Engineer: The target is a primosomal protein N C-terminal domain-containing protein from a Candidatus Aminicenantes bacterium.

Target sequence: MREQLGYPPFSHLACLRLRGNSKKQTAEAVRDLSRGIRDILLRWPKRRKEIQVLGPVEAPISRIKGKYRWQILVKSKSASLLQHLLNEIERLSKKLLRSSGVHLILDVDPYQMI

Starting minibinder: PSYDERFRRALAAGDEEEMRRVARELFREHGVPITPEKLEMFLRLAKRFSRFLPLTRILDFVAS

A model of the two together, with the target as the first chain:
Amino acid sequence: MREQLGYPPFSHLACLRLRGNSKKQTAEAVRDLSRGIRDILLRWPKRRKEIQVLGPVEAPISRIKGKYRWQILVKSKSASLLQHLLNEIERLSKKLLRSSGVHLILDVDPYQMI
Amino acid sequence: PSYDERFRRALAAGDEEEMRRVARELFREHGVPITPEKLEMFLRLAKRFSRFLPLTRILDFVAS
Repeated sequence: MREQLGYPPFSHLACLRLRGNSKKQTAEAVRDLSRGIRDILLRWPKRRKEIQVLGPVEAPISRIKGKYRWQILVKSKSASLLQHLLNEIERLSKKLLRSSGVHLILDVDPYQMI
Repeated sequence: PSYDERFRRALAAGDEEEMRRVARELFREHGVPITPEKLEMFLRLAKRFSRFLPLTRILDFVAS
């Protein structure tokens, strides 16, 4: 029997990956970016509950030496709201990560990575 | 033992069936419908993040 009522909308997922060669600088960049994301969401008091955030968490240490990786996941049922958040995050990251050696990669719809 | 400890133990042992049992029990205990999409998302996230975050935090992310 197919359920026709209460069908949940699709959620849109993005993964923010931070990678750097310095443990301390990478962790600091992640902390600063996480704070910036929280500050962005605080400016959206009516819509911030439409965004779910998981992390930041450090990825397990790989056999690739000197690489420190962190992830933040963001999810929303609103594609436009998610994209708006990602645009703000990208603008923030250009300022935060300039000359730091820490790189941000935005991976929208990362089902292969989950 | 807690769901978190069971899951971490199962993960360390590579015990996929136990990981799935823990996930299904956790879903049921919290009233979250078990769908293939949510279960697989939960398992992938929990394998990556359960050492750093409580399983209930991961469940809340997946269920919402």

Analyst: All structures and binding outcomes here are computational predictions, presumably reasonable estimates but not measured results.

Engineer: The first variant is L45H/F61R. Binder Leu45 rests on target Leu73 and Ile114. Binder Phe61 lies against target Leu13, Gln52, Val53, Leu54, Leu73 and Lys75, and its backbone hydrogen-bonds to Lys75. What happens?

Analyst: This variant is less likely to bind, by the model, which finds no reliable placement for it. Polar side chains probably suit these largely hydrophobic surroundings poorly. The starting design remains the parent, our running best.

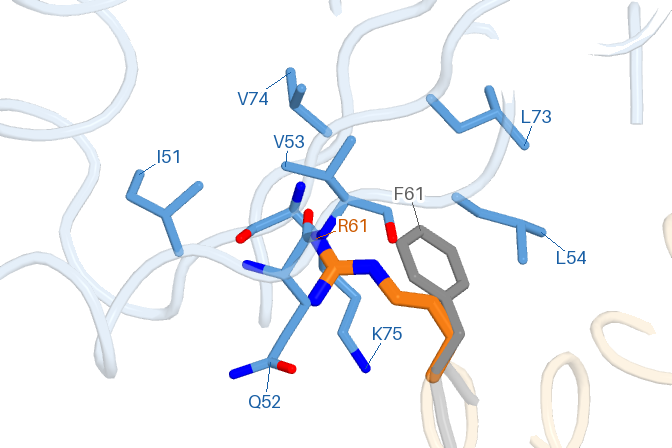
F61R is overlaid on the parent's pose near target Leu54, Leu73 and Lys75, with the old side chain gray, the new one orange and target residues blue. Dashes in these pictures mark polar contacts in a single prediction; only those that persist from model to model count as bonds in the text.

Engineer: What about L45F/F49E? Like Leu45, binder Phe49 is in helix 3, and it covers target Leu54, Val57 and Leu73.

Analyst: Predicted binding is weaker, and the docking is uncertain. Burying glutamate against aliphatic residues should be costly, though the larger ring at binder position 45 could also matter.

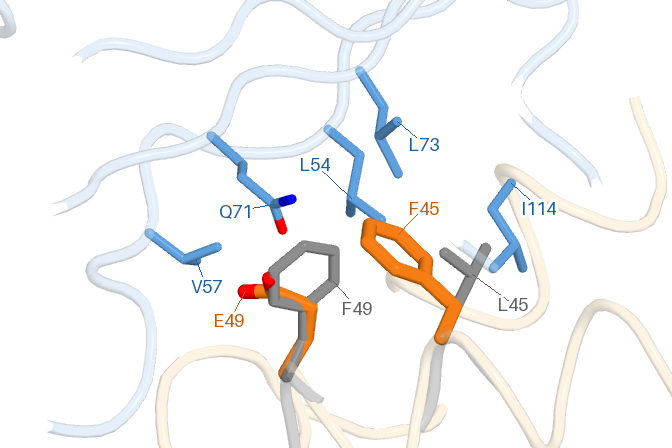
L45F/F49E is superimposed on the parent's pose beside target Leu54, Val57, Leu73 and Ile114.

Engineer: And F61V alone, at the helix 4 residue that spans target Leu13, Leu54 and Leu73?

Analyst: That swap is predicted to be damaging, leaving no dependable pose. Valine is hydrophobic too, so the site seems to need phenylalanine's reach or flat shape as well.

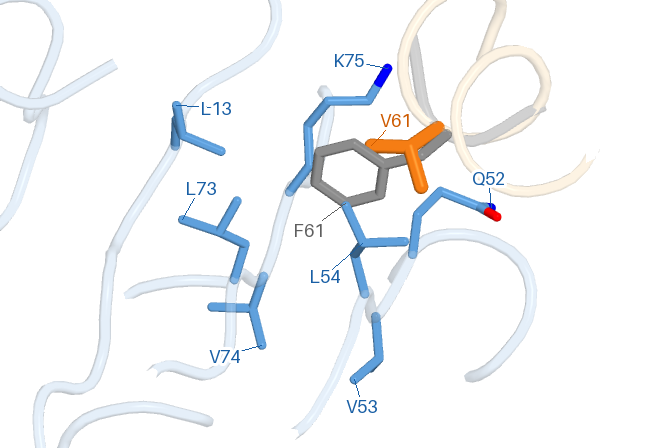
F61V is set onto the parent's pose among target Leu13, Leu54, Leu73 and Lys75.

Engineer: L45E/L53K pairs the helix position facing target Leu73 with binder Leu53, a loop residue on target Leu54 and Val57.

Analyst: The pair is expected to reduce affinity, and the model cannot settle on a complex. Either charge could be giving up water without finding a partner.

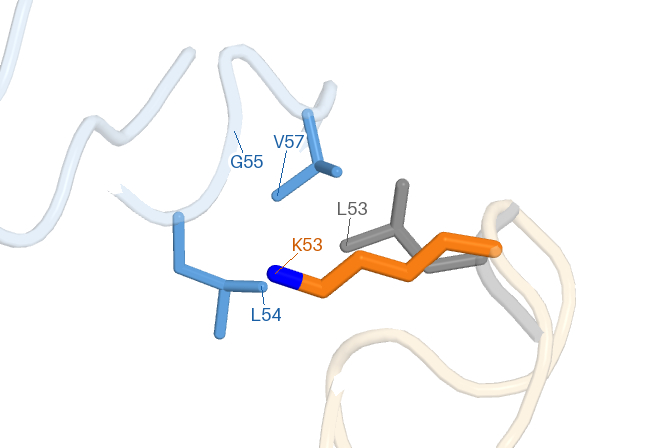
L53K is overlaid on the parent's pose by target Leu54 and Val57.

Engineer: How does R48K fare? Binder Arg48 hydrogen-bonds to target Gln71 and sits near the similarly charged target Arg17.

Analyst: It is predicted to be tolerated, with no real gain, so the parent stays. The lysine makes no lasting contact, while binder Ser64 picks up a hydrogen bond to target Gln52. The bond from Arg48 looks dispensable here.

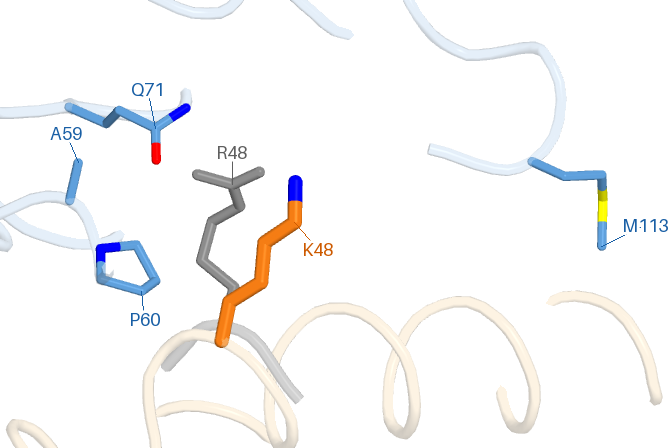
R48K is shown near target Pro60, Gln71 and Met113.

Engineer: Take F61L/S64M. Binder Phe61 and the terminal Ser64 both touch target Gln52, with the ring also reaching Leu54 and Leu73.

Analyst: Predicted binding is weaker, with no trustworthy arrangement. Leucine may fail to reproduce the ring's broad contact, but the methionine's part can't be separated.

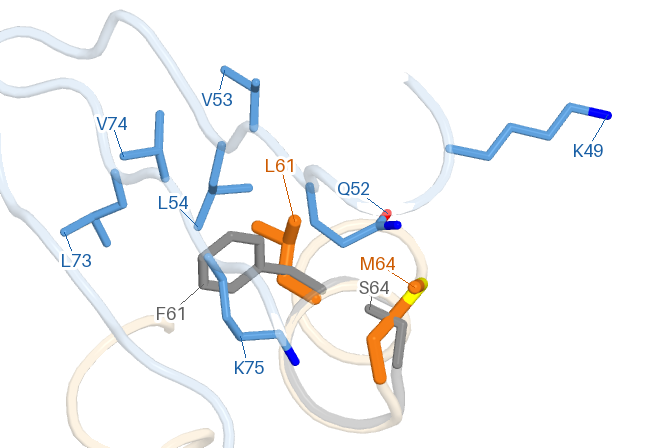
F61L/S64M is laid over the parent's pose near target Gln52, Leu54 and Lys75.

Engineer: What of R44K/L53P? Binder Arg44 hydrogen-bonds to the backbone of target Ile114, and binder Leu53 leans on target Leu54 and Val57.

Analyst: Expected affinity is about the same, and neither swap is kept. The lysine loses steady contact, while proline meets the same target residues as leucine did. A compact nonpolar residue apparently suffices in this loop.

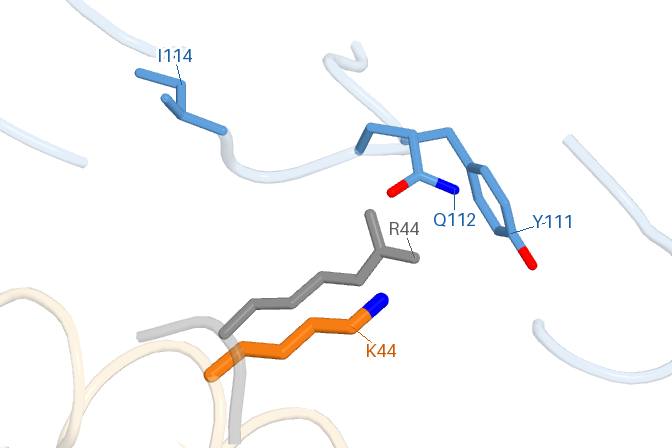
R44K is shown beside target Tyr111, Gln112 and Ile114.

Engineer: Then F61A/S64E, replacing the ring on target Leu54 and Leu73 and the serine on target Gln52?

Analyst: By the model, it is less likely to bind, and its position is unresolved. Alanine removes the ring entirely, which may be enough whatever the glutamate does.

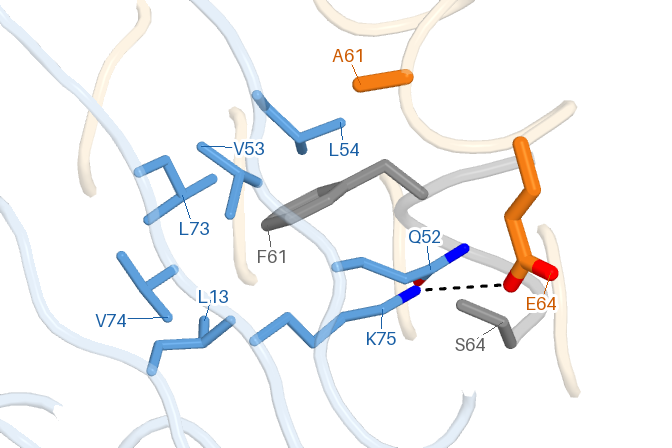
F61A/S64E is shown with target Gln52, Leu54, Leu73 and Lys75.

Engineer: In L45Q/L53M, one binder leucine touches target Leu73 and Ile114, the other target Leu54 and Val57. How does that go?

Analyst: It is predicted to be damaging, and no convincing pose emerges. Methionine preserves nonpolar character, so I suspect the glutamine, though neither appears alone.

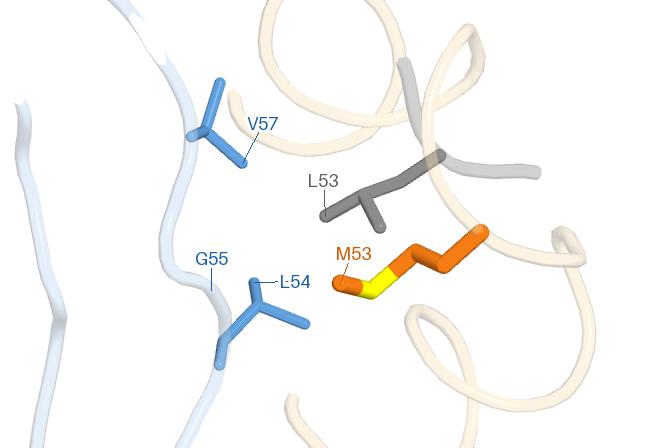
L53M is shown near target Leu54, Gly55 and Val57.

Engineer: What does F52L do? Binder Phe52 is a loop residue resting on target Val57.

Analyst: Predicted binding is essentially unchanged, so the parent stands. Leucine still reaches Val57, suggesting that this contact needs no aromatic ring.

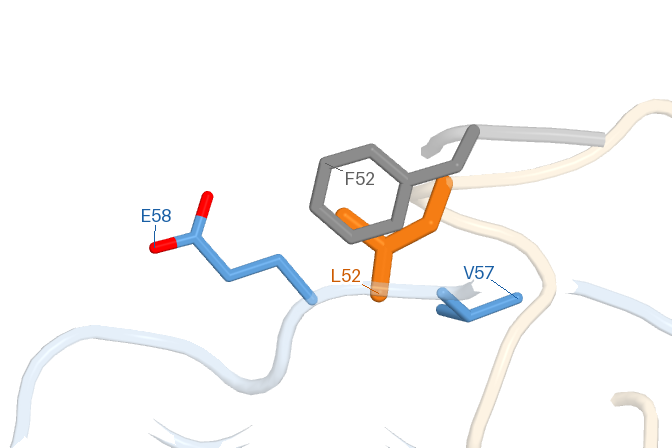
F52L is shown beside target Val57 and Glu58.

Engineer: Consider F61Y/S64Q, again at the ring spanning the target's strands and the serine beside target Gln52.

Analyst: These swaps are expected to reduce affinity, and the model has no firm placement. Tyrosine's hydroxyl may lack room or a partner, although the glutamine could contribute.

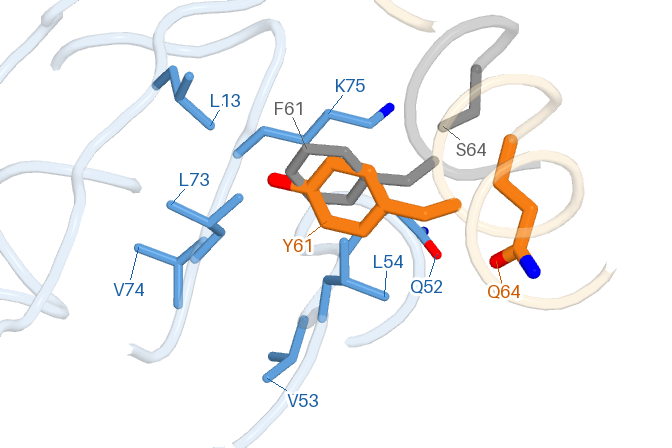
F61Y/S64Q is shown among target Leu13, Gln52, Leu54 and Leu73.

Engineer: And R48F/F52H, where the arginine bonds to target Gln71 and the phenylalanine contacts target Val57?

Analyst: The combination is predicted to be tolerated, without improving on the parent. The new phenylalanine lies against target Gln71 and Ile114, and histidine keeps the Val57 contact. Added packing and relief from target Arg17's charge may offset the lost hydrogen bond.

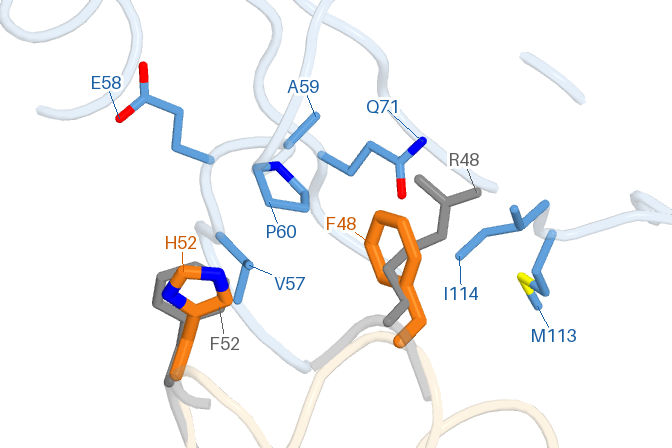
R48F/F52H is shown with target Val57, Glu58, Gln71 and Ile114.

Engineer: Now E37Q/F52R. Binder Glu37, in helix 3, has no consistent target contact, and binder Phe52 has target Val57.

Analyst: Predicted binding is much stronger, and this becomes the parent. Binder Arg52 stays on Val57, forms a salt bridge with target Glu58 and hydrogen-bonds to its backbone. Binder Gln37 meets target Phe10, and binder Arg48 gains target Pro60. Arginine's nonpolar stem and charged tip plausibly suit neighboring valine and glutamate, but the glutamine may share the credit.

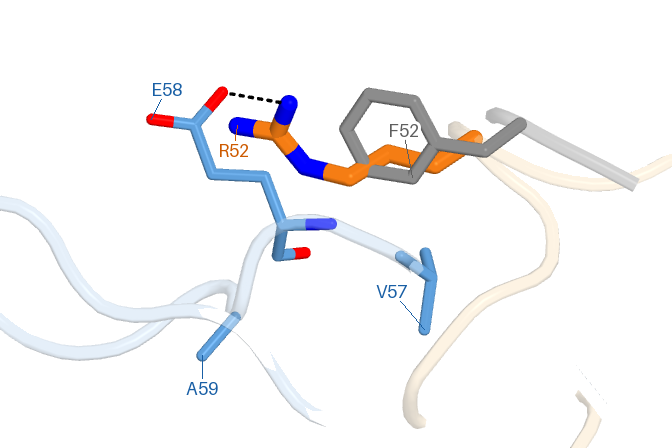
F52R is shown against target Val57, Glu58 and Ala59.

Engineer: From there, R52Y/R57E? Binder Arg52 engages target Val57 and Glu58, while binder Arg57, in helix 4, only grazes target Leu54 and Gly55.

Analyst: The variant is far less likely to bind, by the model. Tyrosine touches target Val57 and Pro60 but abandons Glu58, and the new glutamate just brushes Leu54. Binder Arg48 also loses target Pro60 and Gln71. The missing salt bridge is a likely cause.

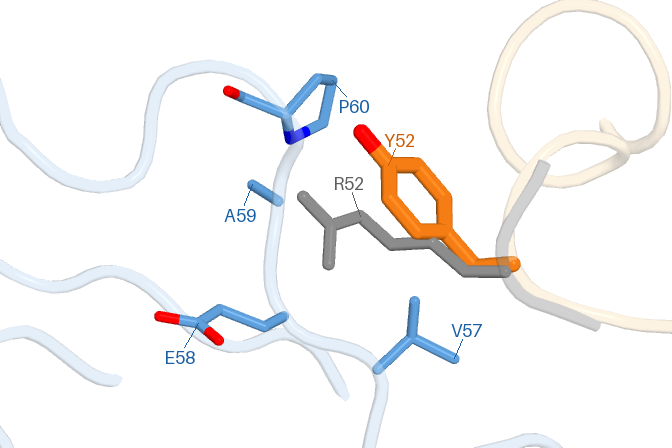
R52Y is shown near target Val57, Glu58 and Pro60.

Engineer: How about L45I/R52W? In this parent, binder Leu45 touches target Ile114, and Arg52 pairs with target Glu58.

Analyst: It is predicted to be severely damaging, with no credible docking. Tryptophan cannot supply the charge pairing, and beta-branched isoleucine may fit the helix less well.

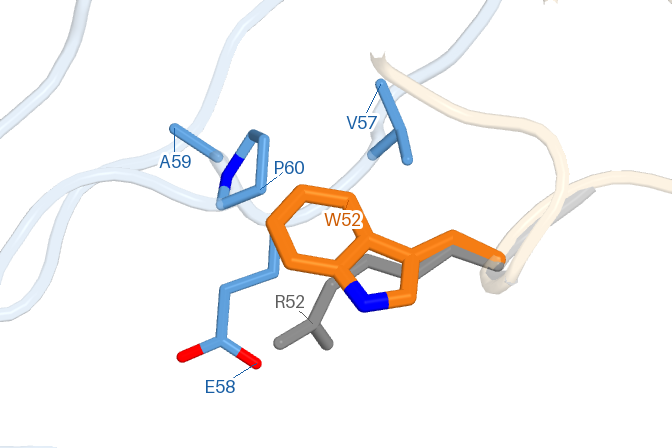
R52W is superimposed on the parent's pose by target Val57, Glu58 and Pro60.

Engineer: What about S64T? Binder Ser64 now touches and hydrogen-bonds to target Gln52, and its backbone bonds to target Lys75.

Analyst: Expected affinity holds about level, so serine stays. Threonine keeps the Gln52 contacts, presumably through its own hydroxyl, though the backbone bond to Lys75 drops out.

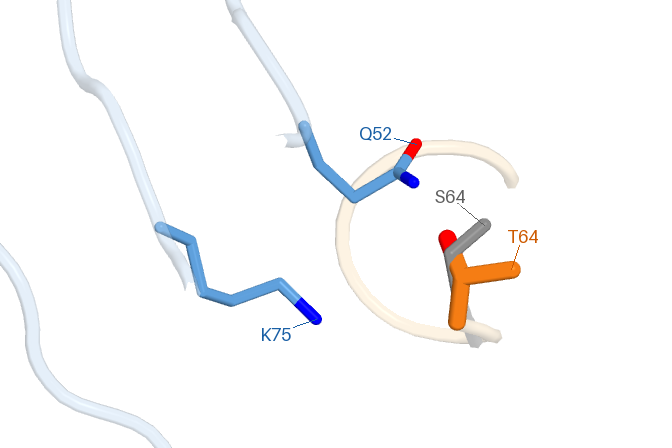
S64T is shown beside target Gln52 and Lys75.

Engineer: Next is M41F/R57E. Binder Met41, in helix 3, rests on target Lys75, and binder Arg57 skims target Leu54 and Gly55.

Analyst: This pair is expected to enhance affinity, and both swaps enter the parent. Binder Phe41 reaches target Tyr7, Leu13 and Met113 as well as Lys75, while binder Glu57 stays marginal. The ring's wider hydrophobic contact is the likelier explanation, though it isn't isolated.

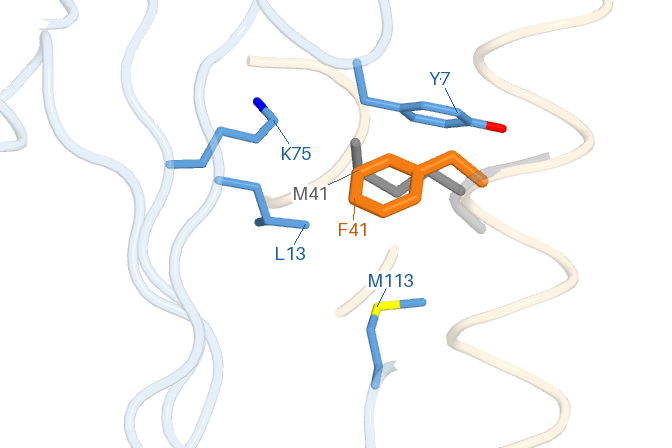
M41F is shown among target Tyr7, Leu13, Lys75 and Met113.

Engineer: And R52Y/E57Y? Binder Arg52 has target Val57 and the Glu58 salt bridge, while binder Glu57 hardly reaches target Leu54.

Analyst: Predicted binding is much weaker. Binder Tyr52 again trades target Glu58 for Pro60, and binder Tyr57 remains peripheral. Binder Phe49 regains target Leu73, evidently without compensating. Both R52Y variants fall sharply with different partner swaps, which points toward losing the arginine.

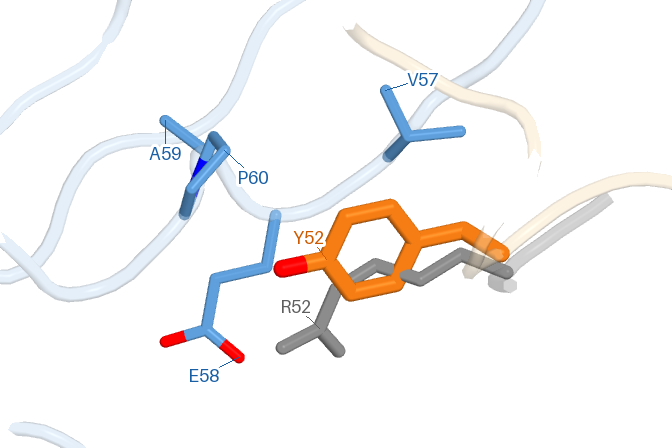
R52Y is shown with target Val57, Glu58, Ala59 and Pro60.

Engineer: What does F49Y do? Binder Phe49 currently lies against target Val57 and Gln71.

Analyst: It is predicted to be advantageous and is carried forward. Tyrosine keeps the Val57 contact and hydrogen-bonds to Gln71. The hydroxyl probably helps because this ring sits where nonpolar surface meets a polar partner.

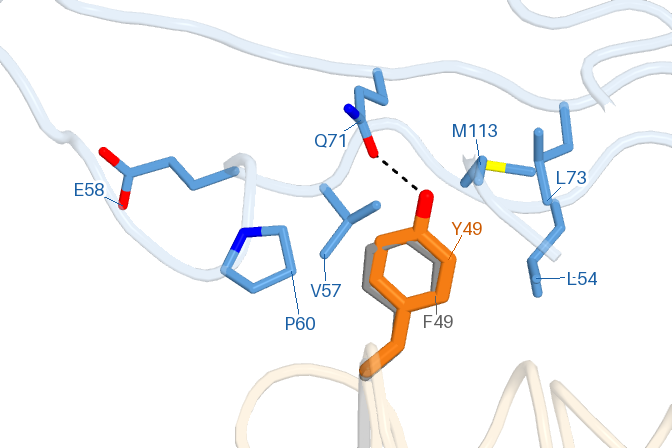
F49Y is shown near target Val57, Gln71 and Leu73.

Engineer: Which design comes out best overall?

Analyst: That one, carrying E37Q/M41F/F49Y/F52R/R57E. Its predicted binding is much stronger than the starting design's, and its modelled interface is confident.

Final sequence: PSYDERFRRALAAGDEEEMRRVARELFREHGVPITPQKLEFFLRLAKRYSRRLPLTEILDFVAS

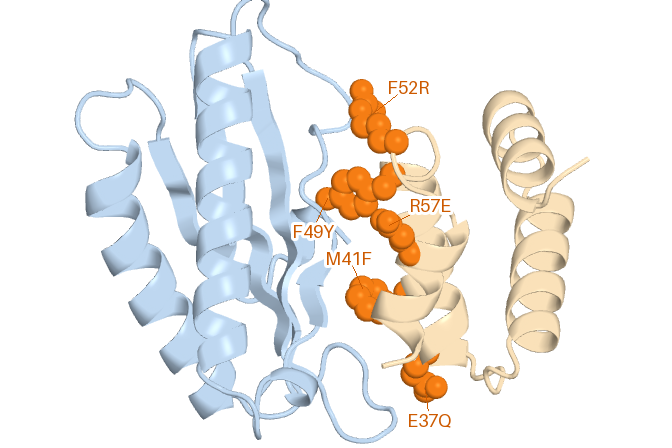
The final complex shows the target in pale blue and the binder in pale orange, with side chains that differ from the start as orange spheres.

Engineer: So what does this target want from a binder?

Analyst: The predictions favor a hydrophobic center with matched polar groups around it. Binder Phe61 belongs on the strand surface around target Leu13, Leu54 and Leu73. Binder position 49 favors tyrosine, covering target Val57 and bonding to Gln71. Phenylalanine at binder 41, on target Leu13 and Lys75, and arginine at binder 52, beside target Val57 and Glu58, also look favorable, though each arrived with another swap. The Arg52 salt bridge doesn't persist in the final model, so its exact role is uncertain.

Binder position 53 accepts leucine or proline, position 64 accepts serine or threonine, and the hydrogen bonds from binder Arg44 and Arg48 seem optional. The predictions argue against replacing Phe61, putting charges on the hydrophobic center, or exchanging Arg52 for an aromatic residue. They also favor keeping binder Leu45, since every variant changing it is predicted to bind more weakly, although none changes it alone.